The target is a glutathione S-transferase domain-containing protein from Actinomycetes. Its binding site combines a hydrophobic helical patch, a proline-rich loop bearing aspartates, and a more polar rim.

Target sequence: MILHFCPRADWEAALETGTYRAPSLDTQGFIHCSTPAQVAIPANVLVRGRTDILLLILDEEKLPEPIVWEDGDPPDPGGMQFPHLYAPIPVAAVTATREWLPEPDGSFREPTDLPA

The starting design is a 66-residue minibinder: MVELLLKLAKEVAKRYREQGISYEEALERLKEIAEEEGFTPEEEKQLYQYFFFAAQYGEVDFFKNQ

The two are predicted to dock like this:
């Protein structure tokens, strides 16, 4: 299962245009994605405490490019690889969205009960 | 403490991504920070993890600070 998190406002803008573009697509050439087991780690760094975060659940078969599993830059010292998407996300490739709220201390937990 | 660790990690990550310091220079700077602040080994480990992910994403505009 491949996830991307974003502010709700960015998802709402994507609904109007039909396509979601993360800023990293322009600055790095790809969109950062995560598995459910990975996704809390970057969220706790980047969006800690925010209450306007959505998880986008992606259908890899509907993406315009395949997910590329590769090291980050800089690479994770444990050798963990991450799913990167070298294209924008069509709204049609998002099978579901889920509100993702932090715990009272502002931390995000690994999401559970995600739709199949 | 988490706020301090995140702030310091993001400062080094910005230098790495925007100013192009080497990975080795970034790690040396993180080690210096941990010594200057007196972080425990656990806090230092967390500082490095925050650095790695902040540097990998480089999306500070996406997550604007106040």
């Amino acid at each position: 299962m491949i996830l991307h998190f974003c502010p709700r406002a960015d998802w709402e803008a994507a609904l109007e245009t039909g396509t979601y573009r993360a800023p990293s697509l322009d600055t790095q050439g790809f969109i950062h994605c995560s598995t459910p087991a990975q996704v809390a780690i970057p969220a706790n760094v980047l969006v800690r405490g925010r209450t306007d975060i959505l998880l986008l659940i992606l259908d890899e078969e509907k993406l315009p490019e395949p997910i590329v599993w590769e090291d980050g830059d800089p690479p994770d010292p444990g050798g963990m690889q991450f799913p990167h998407l070298y294209a924008p996300i069509p709204v049609a490739a998002v099978t579901a969205t889920r509100e993702w709220l932090p715990e009272p201390d502002g931390s995000f937990r690994e999401p559970t009960d995600l739709p199949a | 403490m988490v706020e301090l660790l995140l702030k310091l990690a993001k400062e080094v990550a910005k230098r790495y991504r925007e100013q192009g310091i080497s990975y080795e220079e970034a790690l040396e700077r993180l080690k210096e920070i941990a010594e200057e602040e007196g972080f425990t080994p656990e806090e230092e480990k967390q500082l490095y993890q925050y650095f790695f992910f902040a540097a990998q994403y480089g999306e500070v505009d996406f997550f604007k600070n106040q």

All structures and binding effects here are a model's predictions, presumably reasonable but not measured. Each step makes two swaps in the best binder so far, the current lead, so neither swap alone can be assigned the outcome.

## Step 1: Y16N/F51Y

Tyr16, in binder helix 1, hydrogen-bonds to target Asp73 and, like binder Phe51, rests against target Pro74. Y16N/F51Y is likely a setback for predicted binding. Tyr51 keeps the proline contact, but Asn16 makes no lasting contact, perhaps being too short.

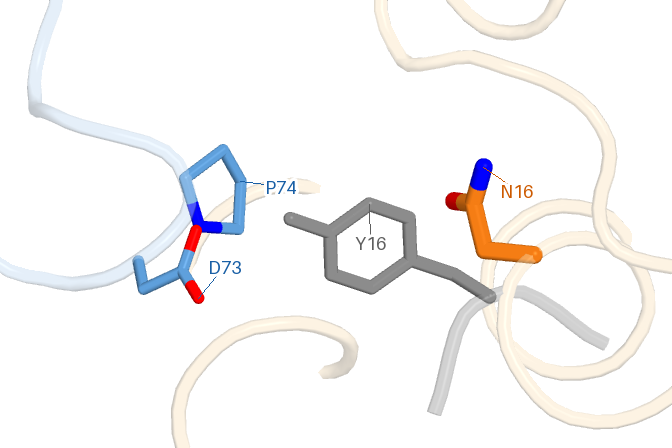
Y16N near target Asp73 and Pro74, with the old side chain gray, the new one orange and target residues blue. Only one of the repeated predictions is pictured each time, with dashes for its possible hydrogen bonds; only those that persist from model to model count as bonds in the text.

## Step 2: F53I/Y57F

In binder helix 3, Phe53 covers target Ile41, Pro42, Val45 and Phe82, while Tyr57 meets target His32, Pro42 and Leu46. F53I/Y57F is predicted to improve binding greatly, and becomes the current lead. The binder shifts, with Ile53 on Pro42 and Val45, and Phe57 on His32 and Leu46. Shedding bulk and a hydroxyl may let the helix settle into this hydrophobic patch.

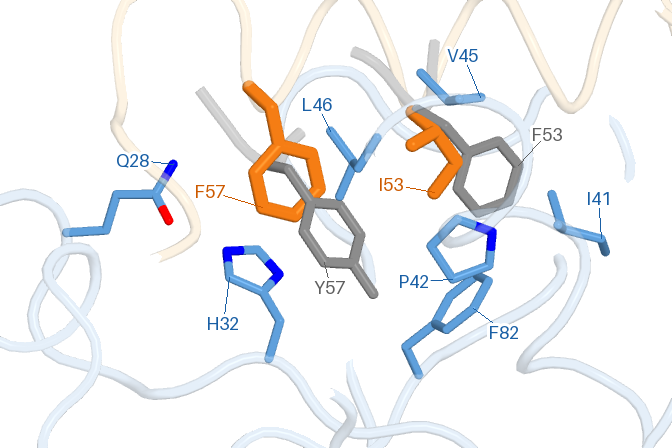
F53I/Y57F among target His32, Pro42, Val45 and Leu46.

## Step 3: F52Y/F63E

Binder Phe52 touches target Pro75, Asp76 and Phe82; Phe63, in helix 4, touches target Phe5, Cys6, Pro7 and Val47. One would expect F52Y/F63E to bind much more weakly than the current lead. Tyr52 keeps its partners, but Glu63 only grazes target Arg50. A carboxylate probably suits the ring's nonpolar site poorly.

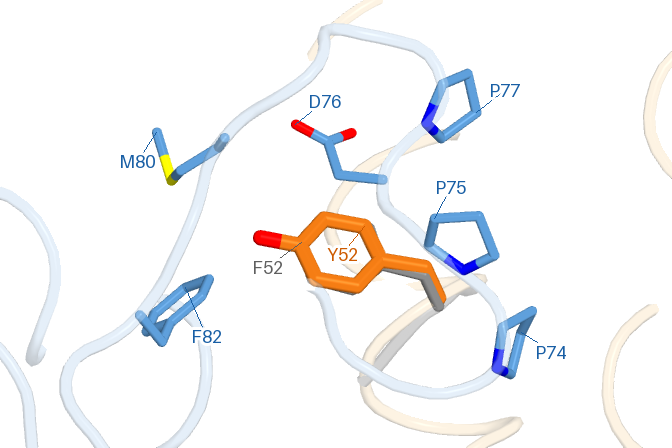
F52Y beside target Pro75, Asp76 and Phe82.

## Step 4: Y50N/F62Y

Binder Tyr50 lies against target Ile41, Asn44 and Val45, and binder Phe62 against target His4, Phe5 and Leu46. Introducing Y50N/F62Y raises predicted affinity, and both swaps carry forward. In a shifted pose, Asn50 only brushes Val45, while Tyr62 contacts target Pro7 and Pro23 and hydrogen-bonds to target Asp10 and Tyr20. Its hydroxyl may anchor helix 4 at the rim.

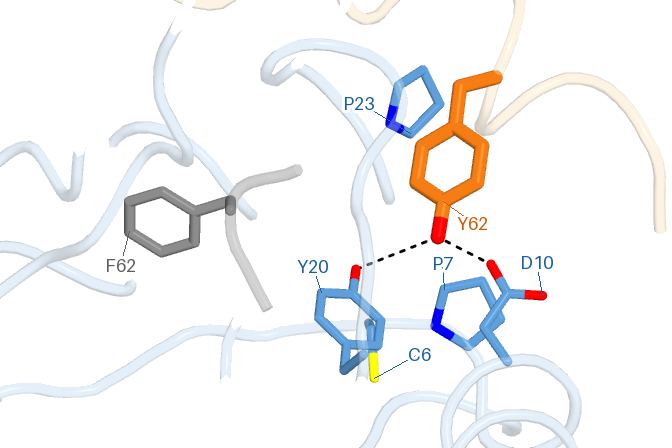
F62Y near target Asp10 and Tyr20, with the old binder laid onto the new pose.

## Step 5: Q56S/V60S

Binder Gln56 contacts target Gly72 and Pro74 and hydrogen-bonds to the Pro74 backbone, while its own backbone bonds to target Gln28 and His32. Binder Val60 skims target Leu46. Q56S/V60S is predicted to leave the design far less able to bind. Ser60 still skims Leu46, but Ser56 retains only Gln28 and Gly72, apparently lacking the reach for Pro74.

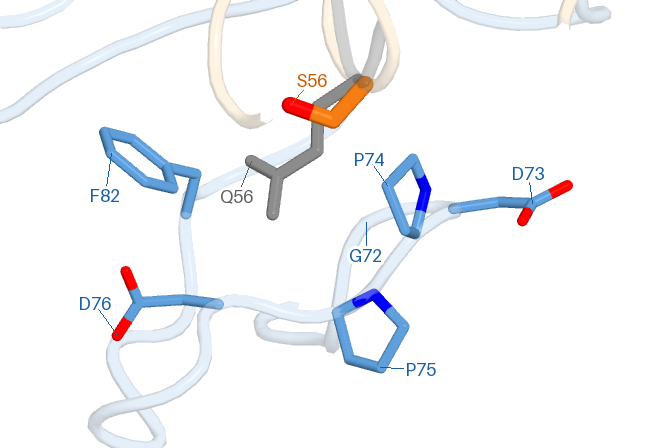
Q56S beside target Gly72 and Pro74.

## Step 6: Q56S/G58N

Binder Gln56 bridges to the proline-rich loop, and Gly58, in a binder loop, grazes target Gln28. With Q56S/G58N, modelled binding gets worse. The pose moves, and Asn58 meets target Ser24 and hydrogen-bonds to target Thr27. These gains may not offset Ser56 missing target Pro74 and binder Arg17 releasing target Asp73.

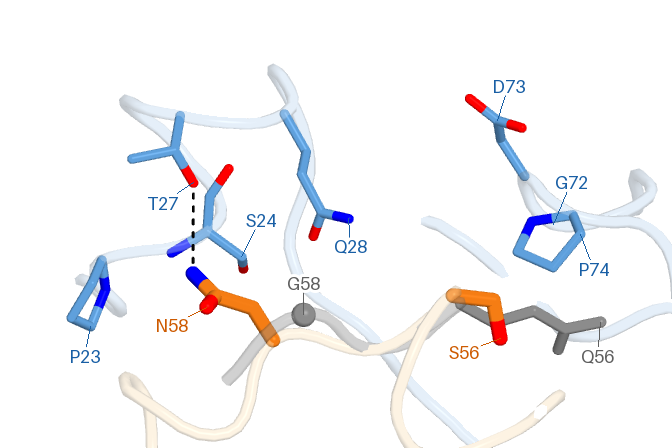
Q56S/G58N with target Ser24, Thr27, Gly72 and Pro74.

## Step 7: F52Y/G58N

Binder Phe52 now rests on target Pro74 and Pro77, with binder Gly58 near target Gln28. F52Y/G58N is a predicted setback. Tyr52 keeps both prolines, and Asn58 hardly engages. Binder Phe57 and Glu59 lose hydrogen bonds to target His32 and Ser24, respectively, possibly because replacing glycine constrains the turn.

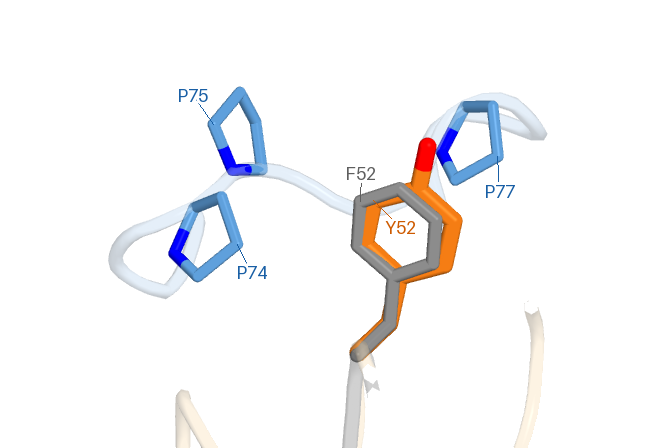
F52Y against target Pro74 and Pro77.

## Step 8: F57Y/F63E

Binder Phe57 nestles among target His32, Pro42, Leu46 and Phe82. Binder Phe63 covers target Phe5, Pro7, Leu46 and Val47, its backbone bonding to target Arg50. F57Y/F63E reduces computed binding. Tyr57 loses Phe82 and the backbone bond to His32, and Glu63 has no stable partner. Both sites seem to disfavor added polarity.

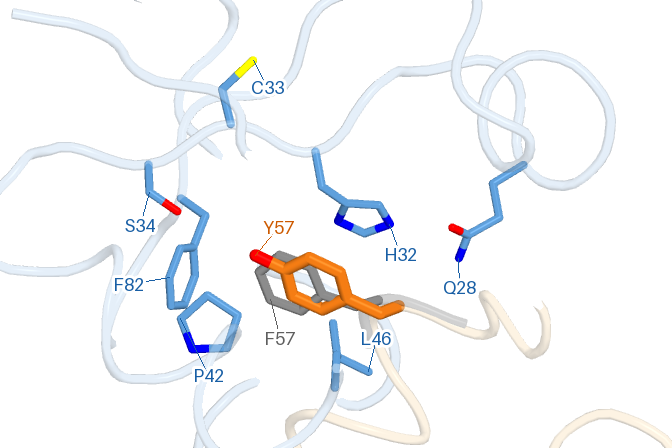
F57Y among target His32, Pro42, Leu46 and Phe82.

## Step 9: R17A/F57W

Binder Arg17 makes a salt bridge and a hydrogen bond with target Asp73, while binder Phe57 fills the pocket beside target His32. One would expect R17A/F57W to bind more weakly. Ala17 disengages, and Trp57 keeps the packing but loses the backbone bond to His32. The missing charge pair, an oversized ring, or both could be responsible.

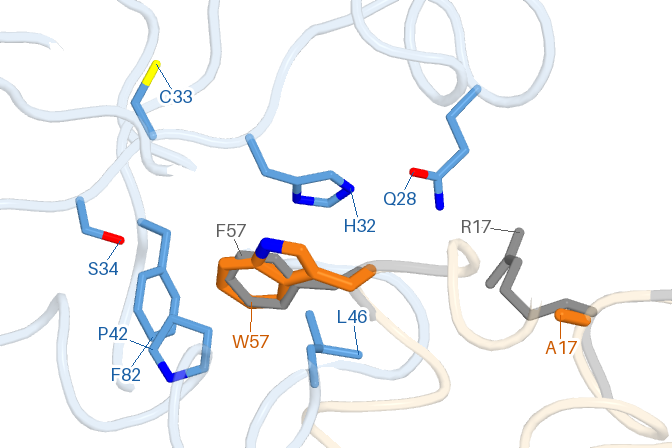
R17A/F57W, with target His32, Pro42, Leu46 and Phe82.

## Step 10: Q56S/F63E

Binder Gln56 holds target Pro74, and binder Phe63 covers the patch around target Phe5. Introducing Q56S/F63E lowers predicted affinity. Both contacts vanish as the binder repositions. Binder Val60 and Asp61 pick up target Pro23, presumably too little to replace two anchors.

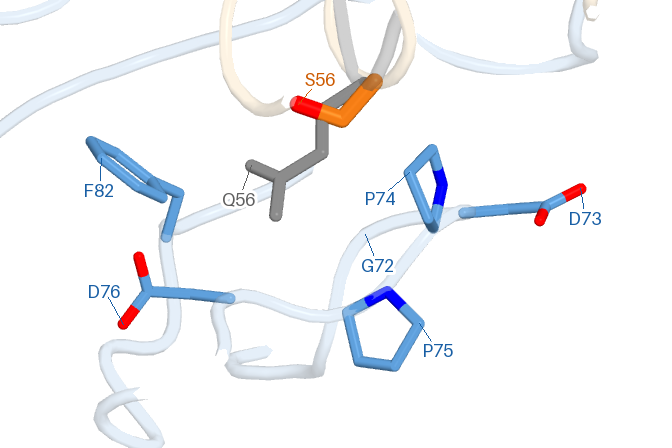
Q56S near target Gly72, Asp73 and Pro74.

## Step 11: Q56D/F63E

Binder Gln56 bonds to the backbone of target Pro74, while binder Phe63 occupies its nonpolar patch. Q56D/F63E is expected to leave the design less able to bind. In an altered pose, Asp56 bonds to the backbone of target Asp73 instead, and Glu63 comes free. A short, acidic side chain may be a poor match for this acidic loop.

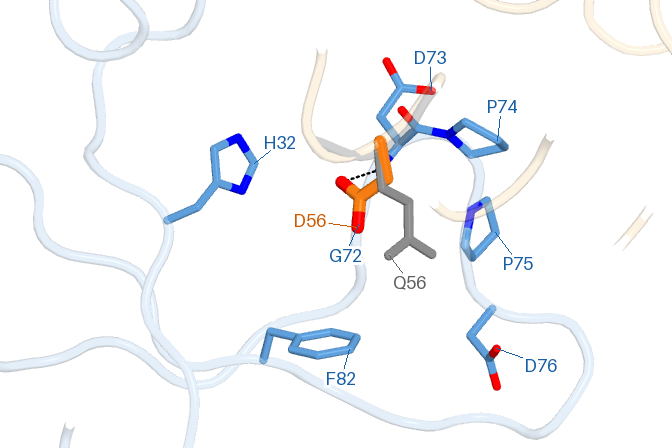
Q56D near target Asp73, Pro74 and Asp76.

## Step 12: I53L/Q56R

Binder Ile53 now contacts target Ile41, Pro42, Val45 and Phe82, and binder Gln56 reaches target Pro74. With I53L/Q56R, predicted binding gets much worse. Leu53 keeps only Ile41 and Val45; Arg56 retains its backbone bonds but loses Pro74. Shape seems to matter beyond hydrophobicity or length.

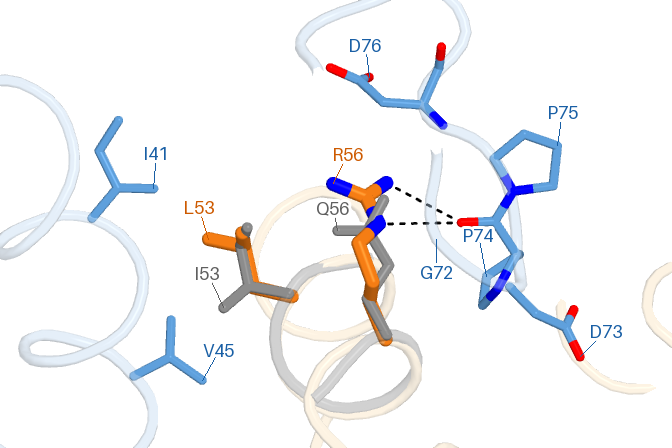
I53L/Q56R with target Ile41, Val45, Gly72 and Pro74.

## Step 13: K10L/F57S

Binder Lys10 leans on target Val45 and hydrogen-bonds to its backbone, while binder Phe57 fills its pocket. K10L/F57S is likely a setback for modelled binding. Leu10, whose side chain cannot hydrogen-bond, scarcely reaches Val45. Ser57 touches only target Leu46, probably leaving the pocket underfilled.

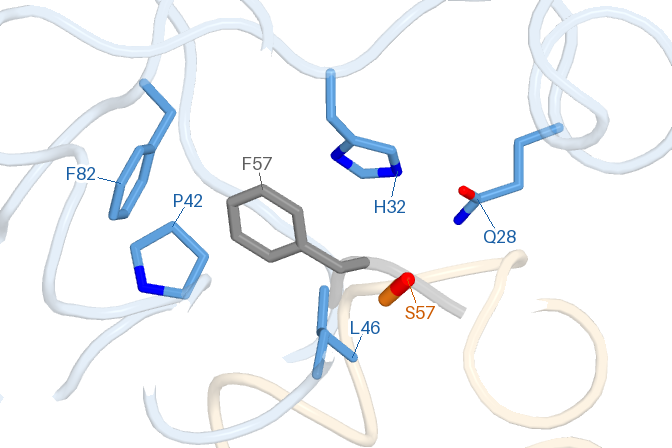
F57S among target His32, Pro42, Leu46 and Phe82.

## Step 14: I53V/F57Q

Binder Ile53 and Phe57 share target Pro42 and Phe82. I53V/F57Q sharply reduces computed binding. Val53 touches target Pro42, Val45 and Leu46, Gln57 finds no lasting partner, and binder helix 1 loses target Arg48. Smaller size at 53 and polarity at 57 plausibly loosen the hydrophobic center.

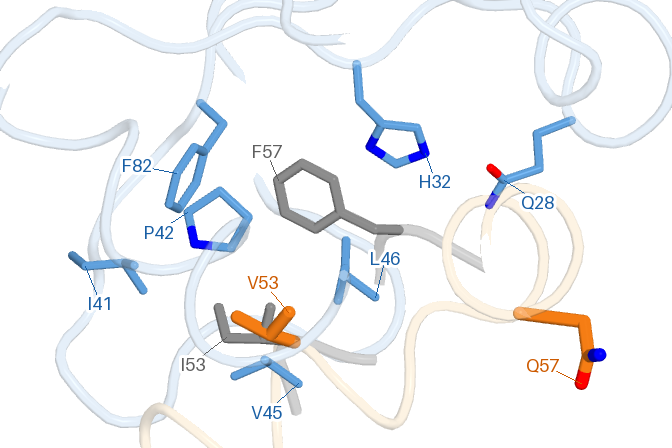
I53V/F57Q with target Pro42, Val45, Leu46 and Phe82.

## Step 15: Q56V/V60I

Binder Gln56 both touches and hydrogen-bonds to target Pro74; binder Val60 brushes target Leu46. One would expect Q56V/V60I to bind far more weakly. Ile60 remains peripheral. Val56 contacts target Gly72, Pro74 and Phe82 but loses hydrogen bonds to Pro74 and target His32, suggesting that packing cannot replace them.

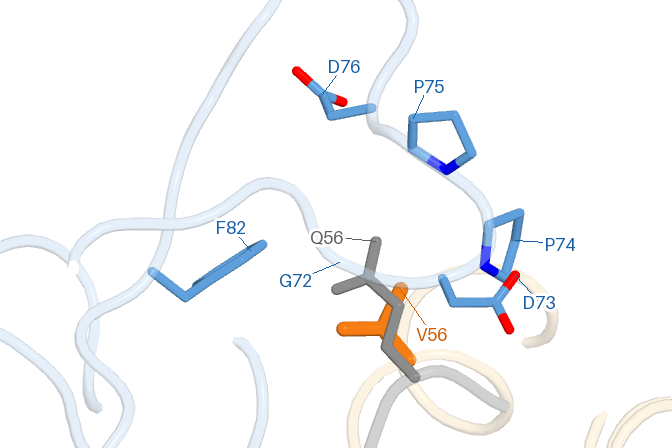
Q56V beside target Gly72, Pro74 and Phe82.

## Step 16: F57I/V60L

Binder Phe57 sits between target His32, Pro42, Leu46 and Phe82, while binder Val60 just reaches Leu46. Introducing F57I/V60L greatly lowers predicted affinity. Leu60 adds no contact. Ile57 loses Phe82, and its backbone bond moves from His32 to target Gln28. A branched chain probably fills this pocket less well than a flat ring.

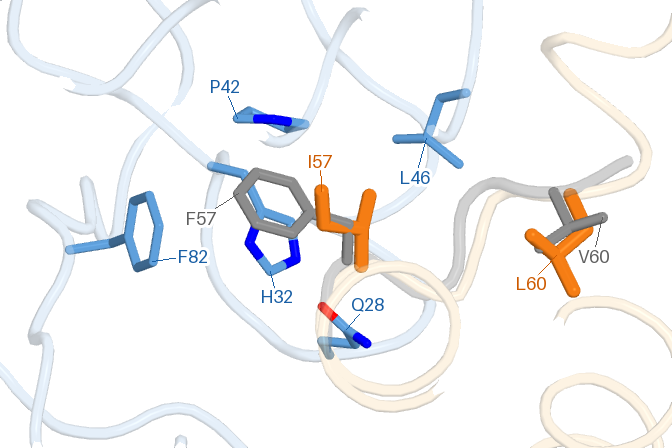
F57I/V60L with target Gln28, His32, Leu46 and Phe82.

## What this target wants

The best design carries Y50N/F53I/Y57F/F62Y, from steps 2 and 4. It is predicted to bind far better than the start, with a confidently modelled interface.

Final sequence: MVELLLKLAKEVAKRYREQGISYEEALERLKEIAEEEGFTPEEEKQLYQNFFIAAQFGEVDYFKNQ

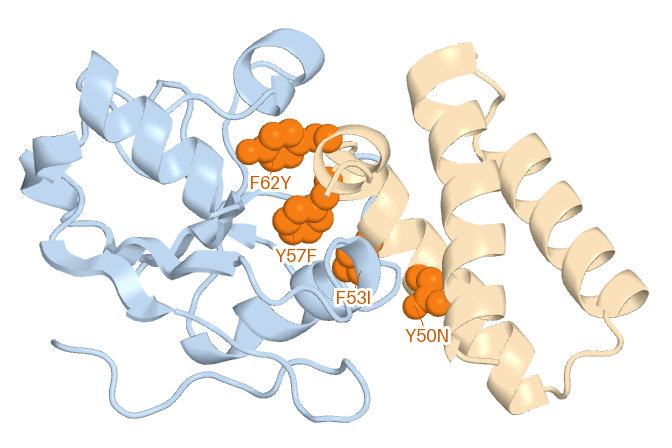
The whole final complex, with the target pale blue, the binder pale orange and the Y50N/F53I/Y57F/F62Y side chains as orange spheres.

The predictions favor a hydrophobic center on binder helix 3, with isoleucine at 53 and phenylalanine at 57 against target Pro42 and Phe82. At the target's proline-rich loop, they favor the long, neutral amide of binder Gln56, supported by aromatics at 16 and 52 and by Arg17 opposite target Asp73. Binder Lys10 adds a hydrogen bond to target Val45. On helix 4, they favor Tyr62 for the polar rim and Phe63 for the adjoining nonpolar patch.

Although paired swaps leave individual effects uncertain, the predictions argue against replacing binder Gln56 or Gly58, putting glutamate at 63, shortening Tyr16 or Arg17, or making position 57 larger, smaller or more polar than phenylalanine.